# Mutating an antibody Fv against a RelE/ParE family toxin

The starting design was an antibody Fv set against a type II toxin-antitoxin system RelE/ParE family toxin from Longimicrobium sp., possibly one domain of the full protein. Every structure and binding effect here was computed, and none was measured.

Target: MARGLIWTDPVLEDIEELASTLERYSSAYSVTVVRALRKQAERLPLFPFSGRIVPEWGNPAYREVIVFRRYRLIYRLEPEVVIIETVQDTRIPLPGWH

Starting design: VH: DVQLKQSGSSLVQPSQSLSVTCTVSGFSLTDYDVHWVRQSPGKGLEWLGVIYSQDNELYNAAFISRLSITKDNSKSQVFFKMNSLQARDTAIYYCARVYSNSPGYLDMGYWGQGTSVTVSS VL: DIQVTQTPSSLSASLGGKVTITCKTSQDIGNELAWYQHKPGKGPRLLIHYASRLQPGIPSRFSGSGSGRDYSFSISNLEPEDIATYYCLQYYIASTFGGGTKLEIK

Folding the sequences together gives this model.
Amino acid sequence: MARGLIWTDPVLEDIEELASTLERYSSAYSVTVVRALRKQAERLPLFPFSGRIVPEWGNPAYREVIVFRRYRLIYRLEPEVVIIETVQDTRIPLPGWH
Amino acid sequence: DVQLKQSGSSLVQPSQSLSVTCTVSGFSLTDYDVHWVRQSPGKGLEWLGVIYSQDNELYNAAFISRLSITKDNSKSQVFFKMNSLQARDTAIYYCARVYSNSPGYLDMGYWGQGTSVTVSS
Amino acid sequence: DIQVTQTPSSLSASLGGKVTITCKTSQDIGNELAWYQHKPGKGPRLLIHYASRLQPGIPSRFSGSGSGRDYSFSISNLEPEDIATYYCLQYYIASTFGGGTKLEIK
């Protein structure tokens, strides 16, 4: 059975911030990026291992897909759900795990 | 060997559509993005769009209303379609692959032979 | 969308000389600017990426610099094979080529 899909409040804030930043450059591009992020997230319940393990964190429960070679969509796998945790521009370093 | 082979073309009448097929070998379309660029006498090089390995596409805003890029991964083919051509669309159209899939840069290093398109008025 | 203004549109210079081409962008592009060489009958050749990083196999007489909205490309010790049209490309948001600079050597 396919897993459920959960969008966290932090990731919704991440998406809003990204969209607002991109809107200053191009409204059409901002819409396109948000739409692509949603499309990729909606595929993850069917293909939960399609993302690579987040290299900065080294925790196999956290995976990512990269949209347009630039926007990281970071998710956590649990047995019954995919949890969308973070969206980030690849030019911005993620916090490390020590 | 990485190769991108383009279909031949073509004299096109105004307001008609252009279709170009880019057949690739030496790599999988599930692994690499394919870009489209044209060269015209009036504007030099113009980036037209890209189809990403994950089947997402991104278009140059000036062309988005009349451009469609699709692909068939199993046939190793990328399909470029542009509608409503006018004389200013006379150009050589190229498909291109990047050298590397590294995030955050564009290094189109493998090019098709080009497809010459003339739009007669 | 990000506009790219490349100047000059054409250049004439002597063998062994130096030329400089500039690109200005409408917005800060975080050094995501490339320089391409284009000769008739061939696909464009990437020379420099990320504003200043020389591609492997490209002679060091090619150089790039700049940041923010203002970028420069130079060729030192001009050789006959440098006759080409040169383009900058921003790849920060989508991609946009500059208008090109046709280089002739007199």

Numbering runs sequentially along each chain. Antibody residues are prefixed VH or VL, and unprefixed residues belong to the target.

The heavy chain gathered around the target loop bearing F68 and R69. VH D33 formed a salt bridge with R69, while VH S53, VH N101 and the VH G104 backbone hydrogen-bonded to it. VH Y52 and VH N56 lay against F68. On the light chain, VL E32 paired with R70 and R91, and VL Q27, VL Y92 and VL I93 covered the helical patch containing Y25 and Y29.

Each variant was compared with the parent sequence, meaning the best design up to that point.

## VH Q54F

VH Q54, in CDR-H2, only grazed Q40 and I66. Phenylalanine here was predicted to weaken binding greatly. The complex could not be placed reliably, so the cause was unclear, though a rigid ring may fit poorly where a flexible, polar amide sat.

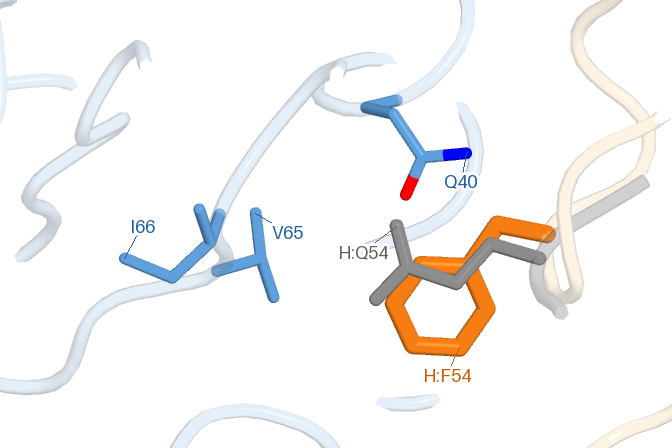
VH Q54F beside Q40, V65 and I66, with the old side chain gray, the new one orange and target residues blue. Dashes in these pictures mark polar contacts in a single prediction; some don't hold up in repeat predictions, and the text doesn't count them.

## VH P103I + VH G104N

In CDR-H3, VH P103 brushed I66 and R69, and VH G104 shared a backbone hydrogen bond with R69. The pair of mutations was predicted to improve binding and entered the parent sequence.

VH I103 rested against I66 and T90. VH N104 kept the backbone bond, leaned on R70 and hydrogen-bonded to R70 and T90. The loop may have filled its space better, but neither mutation could be credited separately.

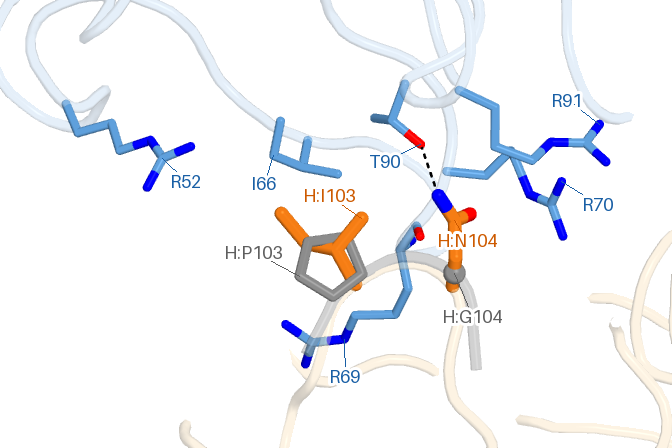
VH P103I + VH G104N with R52, I66, R69, R70, T90 and R91.

## VH E57K

VH E57 made only glancing contact with T32 and F68. With lysine, computed binding went down sharply, and no dependable pose emerged. Extra positive charge may be unwelcome near this basic surface, although the original contacts were too faint to explain the loss.

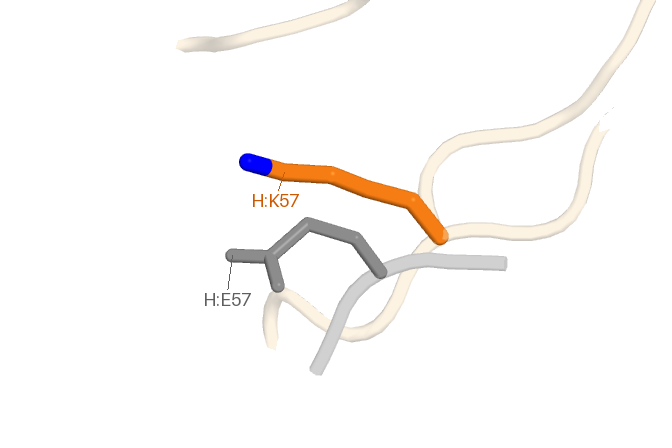
VH E57K, with no target residue close enough to be drawn.

## VH D33W

VH D33, in CDR-H1, supplied the salt bridge to R69. Tryptophan was predicted to be strongly deleterious and left the binding mode unresolved. It probably both deprived R69 of its counter-charge and crowded the residues around it.

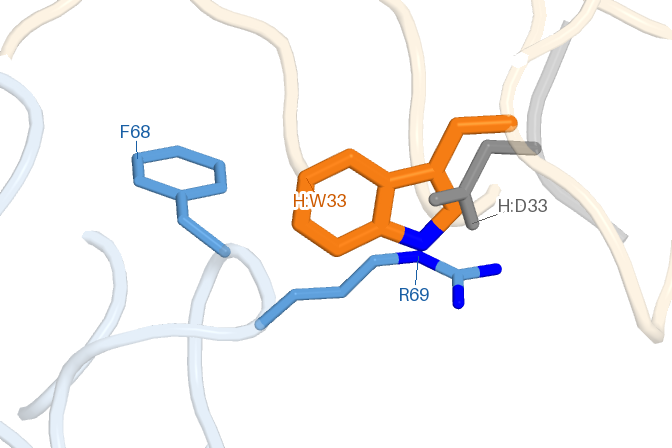
VH D33W next to F68 and R69.

## VH S102R + VH N104I

VH S102 skimmed R69, while VH N104 bonded to R69, R70 and T90. Together these mutations were predicted to be neutral, and they were not kept.

VH R102 found no lasting partner, VH I104 only brushed R69 and R70, and VH I103 left I66 and T90. That so much could go without a net cost suggested these CDR-H3 contacts were dispensable.

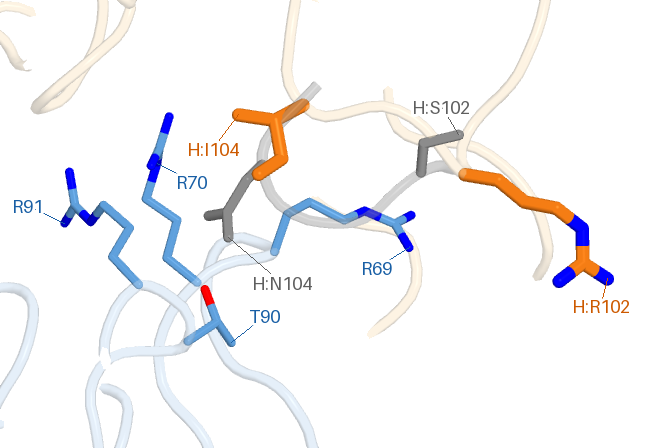
VH S102R + VH N104I with R69, R70, T90 and R91.

## VH D33E + VH N101A

Both original residues held R69, VH D33 by charge and VH N101 by a hydrogen bond and close packing. Predicted binding was essentially unchanged, so the parent sequence stayed.

VH E33 preserved the salt bridge, whereas VH A101 scarcely reached R69 and the bond from VH S53 disappeared. The charge pair appeared to matter more than the surrounding hydrogen bonds.

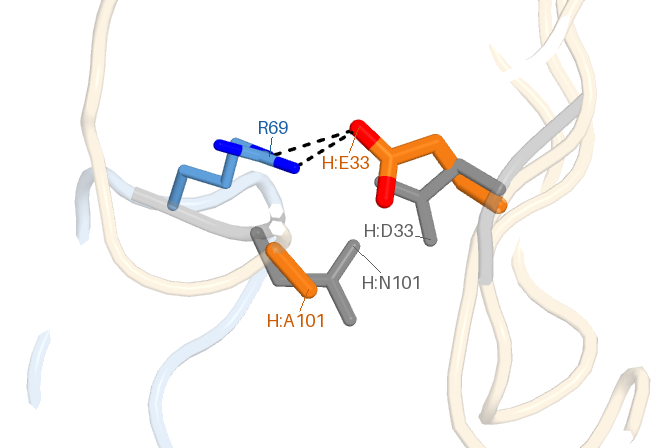
VH D33E + VH N101A around R69.

## VH N56F + VL Y92E

In the parent sequence, VH N56 hydrogen-bonded to Q40 and touched F68. VL Y92 lay against Y25 and R91 and bonded to R70 and R91. The combination was predicted to impair binding severely.

VH F56 spread across T32, R35, A36, K39 and F68, but the bonds to Q40 from VH N56 and VH Q54 were gone. VL E92 gained a salt bridge with R91 while giving up Y25. Either a displaced CDR-H2 or the lost aromatic packing could have been responsible.

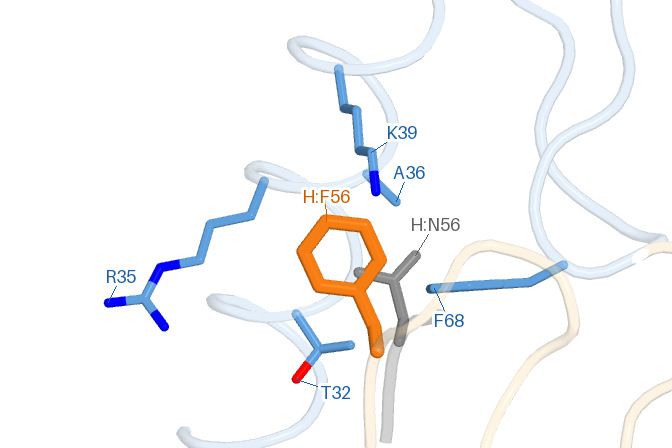
VH N56F with T32, R35, A36, K39 and F68, the old binder laid onto the new pose.

## VH E57K + VL Q27V

VH E57 sat at the fringe of T32 and F68, and VL Q27 rested on Y25. Predicted binding was much weaker for this variant.

VL V27 still met Y25, but VH Q54, VH D55 and VH N56 lost their hydrogen bonds to K39 and Q40. Given its effect alone, VH E57K was the likelier cause, perhaps by unsettling CDR-H2.

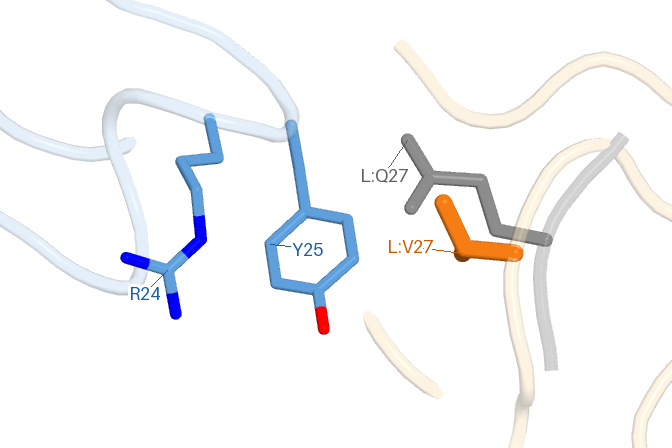
VL Q27V beside R24 and Y25.

## VH E57F

Here VH E57, with its light touch on T32 and F68, became phenylalanine. This was predicted to be highly deleterious, and no trustworthy pose was found. Since an uncharged ring fared as poorly as lysine, added positive charge could not be the whole explanation. The glutamate itself may have supported the loop's shape or complemented the target's charge from a distance.

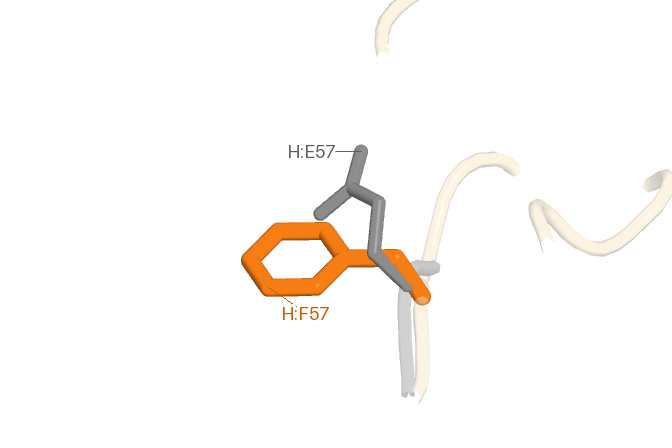
VH E57F, with no target residue near enough to appear.

## VH Y52R

VH Y52 lay against F68 and R69. Arginine sent computed binding steeply down, with no well-defined complex. It removed an aromatic partner for F68 and would have put a positive charge beside R69, both plausible penalties.

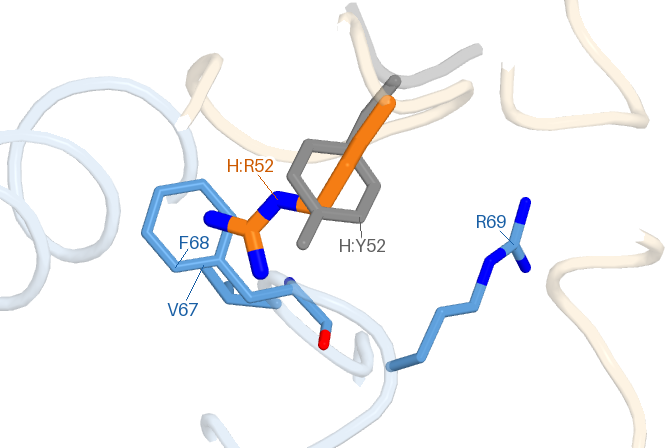
VH Y52R with V67, F68 and R69, the variant laid onto the earlier design's pose.

## VH D33E

This variant lengthened VH D33, the salt-bridge partner of R69, by one methylene. It was predicted to be neutral and was not carried forward.

VH E33 kept the bridge and also lay along R69. Backbone bonds to R69 appeared from VH S100 and VH S102 as the VH S53 bond vanished. Either acid seemed to serve, and the similar result with VH N101A included implied that the VH N101 side chain contributed little.

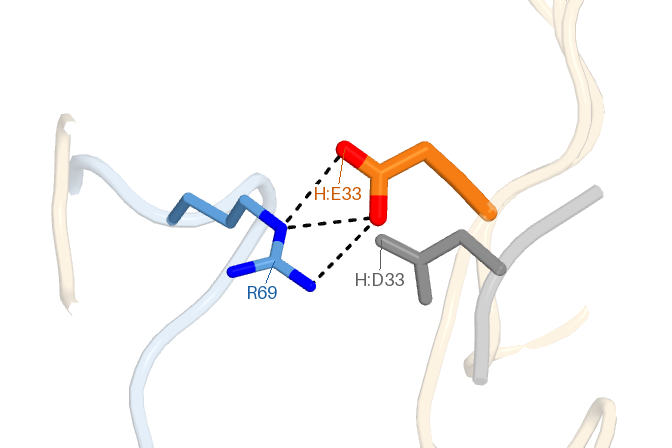
VH D33E facing R69.

## VL E32D

VL E32, in CDR-L1, formed salt bridges with both R70 and R91. Shortening it to aspartate was predicted to weaken binding. VL D32 held only R91, and CDR-H2 also lost hydrogen bonds to Q40. Unlike at VH position 33, length seemed to count here, probably because the acid had to reach both arginines.

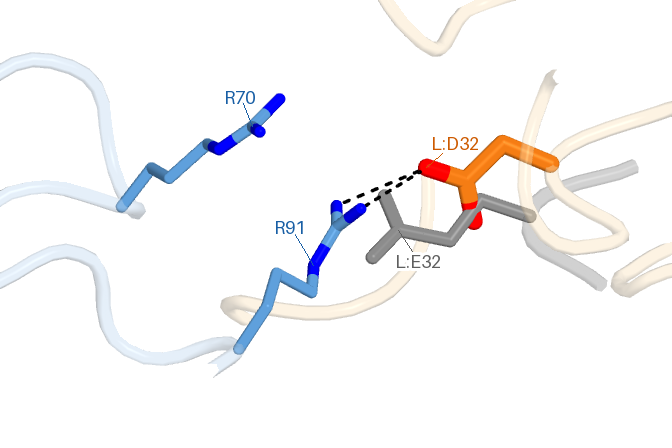
VL E32D with R70 and R91.

## VH N56L

VH N56 touched F68 and offered a hydrogen bond to Q40. Leucine was predicted to strengthen binding and joined VH I103 and VH N104 in the parent sequence.

VH L56 nestled against A36, K39, Q40 and F68. Alanine, phenylalanine and the aliphatic stems of lysine and glutamine can form a largely nonpolar niche, which likely suited leucine better than an amide. VL D28 also gained a backbone bond to Y25, while the VH I103 contacts with I66 and T90 and the VH S53 bond to R69 dropped away.

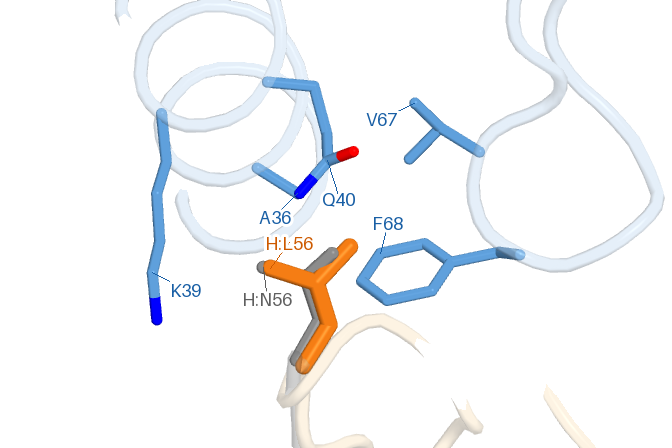
VH N56L among A36, K39, Q40, V67 and F68.

## VH L56Y

VH L56 now occupied the niche formed by A36, K39, Q40 and F68. With tyrosine, predicted binding was far weaker.

VH Y56 contacted A36, K39, V67 and F68 and hydrogen-bonded to the F68 backbone, but it left Q40. Farther away, VL D1 lost its bond to S26 and VL Q27 its bond to the R24 backbone. The larger ring may have shifted the whole Fv, a reading compatible with the earlier phenylalanine variant.

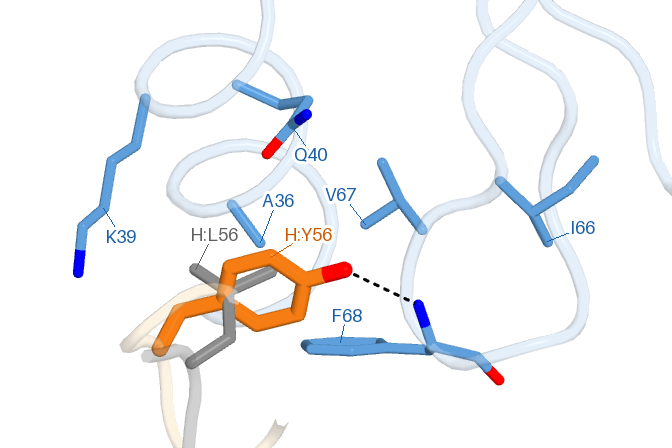
VH L56Y with A36, K39, Q40, I66, V67 and F68.

## VH Y52V

In this parent sequence, VH Y52 rested on F68. Valine was predicted to impair binding. VH V52 still touched F68, but VH N101 slipped off R69, and VL Q27 and VL D28 lost bonds to R24 and Y25. Taken with the arginine result, this suggested a need for tyrosine's broad ring, which a small hydrophobic group could not replace.

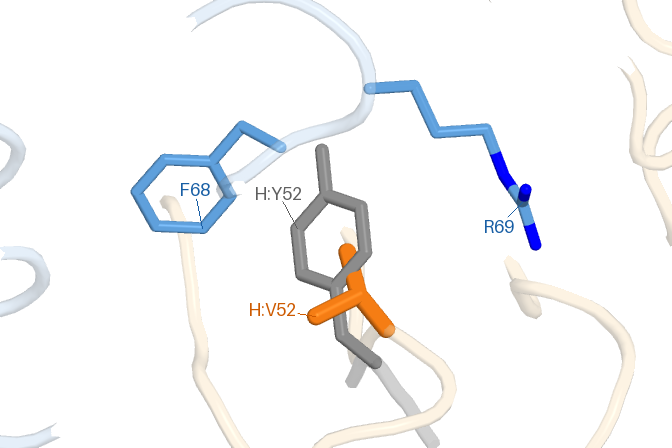
VH Y52V beside F68 and R69.

## VH L58Q

VH L58 sat against Y29. Computed binding went down with glutamine. VH Q58 contacted F68 instead of Y29, and VH N101 no longer leaned on R69. A polar amide was probably a poorer cover for the Y29 ring than leucine.

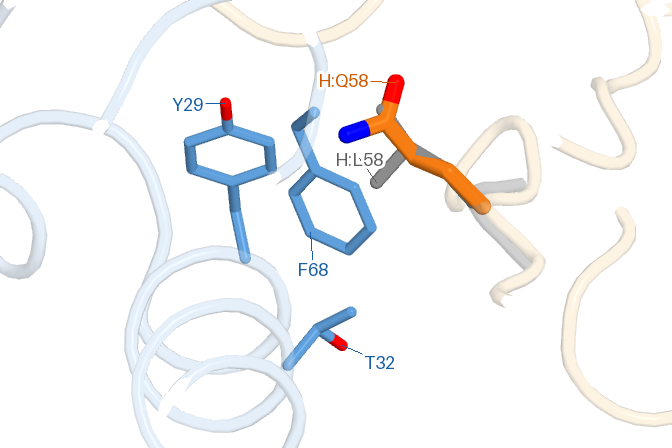
VH L58Q with Y29, T32 and F68.

## VH D33Q + VL Y92D

VH D33 paired with R69, and VL Y92 lay against Y25 and R91. These mutations together were predicted to be markedly deleterious.

VH Q33 had no persistent contact with the target. VL D92 formed salt bridges with R70 and R91 but abandoned Y25, and VL D1 let go of Y25 and S26. The new charge pairs apparently could not offset the losses, although the two mutations' shares could not be separated.

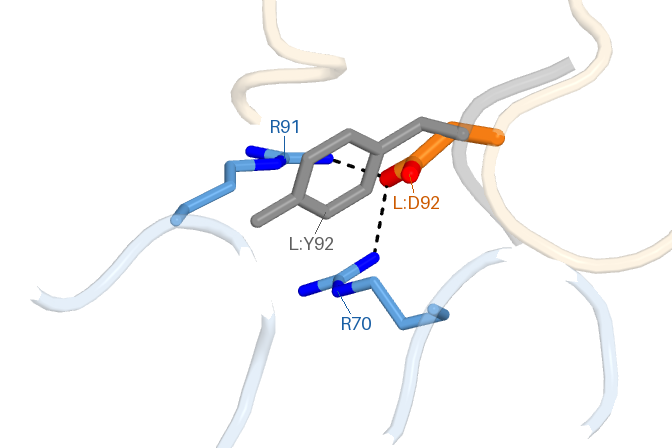
VL Y92D with R70 and R91, the old binder laid onto the new pose.

## VH L56K + VL I93W

VH L56 touched A36, K39, Q40 and F68, while VL I93 lay against Y25 and Y29. The variant was predicted to weaken binding drastically and gave no credible pose. Lysine near K39 might have been repelled, or tryptophan might have been too bulky, but neither was tested alone.

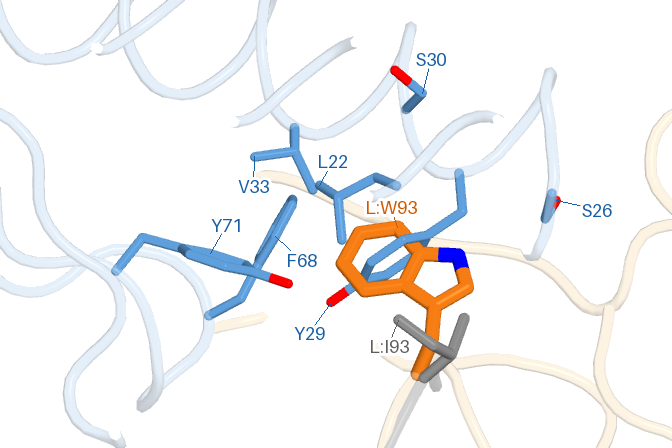
VL I93W with L22, S26, Y29, S30, V33, F68 and Y71, the variant laid onto the earlier design's pose.

## The resulting design

The best design carried VH N56L + VH P103I + VH G104N. Its predicted binding was much stronger than that of the starting design, and its interface was modelled with moderate confidence. VH I103 and VH N104 showed no steady contacts in that model, so the basis of their joint benefit remained uncertain.

Final design: VH: DVQLKQSGSSLVQPSQSLSVTCTVSGFSLTDYDVHWVRQSPGKGLEWLGVIYSQDLELYNAAFISRLSITKDNSKSQVFFKMNSLQARDTAIYYCARVYSNSINYLDMGYWGQGTSVTVSS VL: DIQVTQTPSSLSASLGGKVTITCKTSQDIGNELAWYQHKPGKGPRLLIHYASRLQPGIPSRFSGSGSGRDYSFSISNLEPEDIATYYCLQYYIASTFGGGTKLEIK

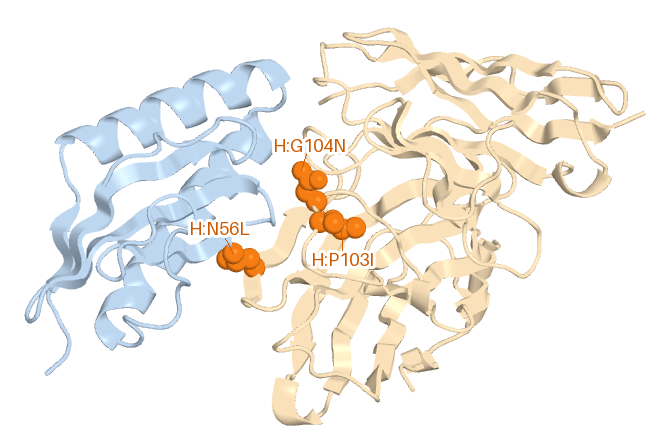
The whole final complex, with the target pale blue, the binder pale orange and side chains that differ from the start as orange spheres.

## What this target wants from a binder

The predictions favored acids facing the target's arginines: aspartate or glutamate at VH 33 for R69, and glutamate at VL 32 to span R70 and R91. Around F68 they favored tyrosine at VH 52 and a medium-sized aliphatic side chain, leucine, at VH 56. The Y25 and Y29 patch appeared best served by VH L58, VL Y92 and VL I93, although the two VL positions were only mutated alongside others. VH positions 101, 102 and 104 looked more tolerant.

The predictions argued against bulky aromatics at VH 33, 54, 56 and 57, and against positive charge at VH 52 and 57. Variants that traded VL Y92 for an acid also fared poorly despite new salt bridges. VH Q54 and VH E57 were best left alone, even though they had seemed to touch very little.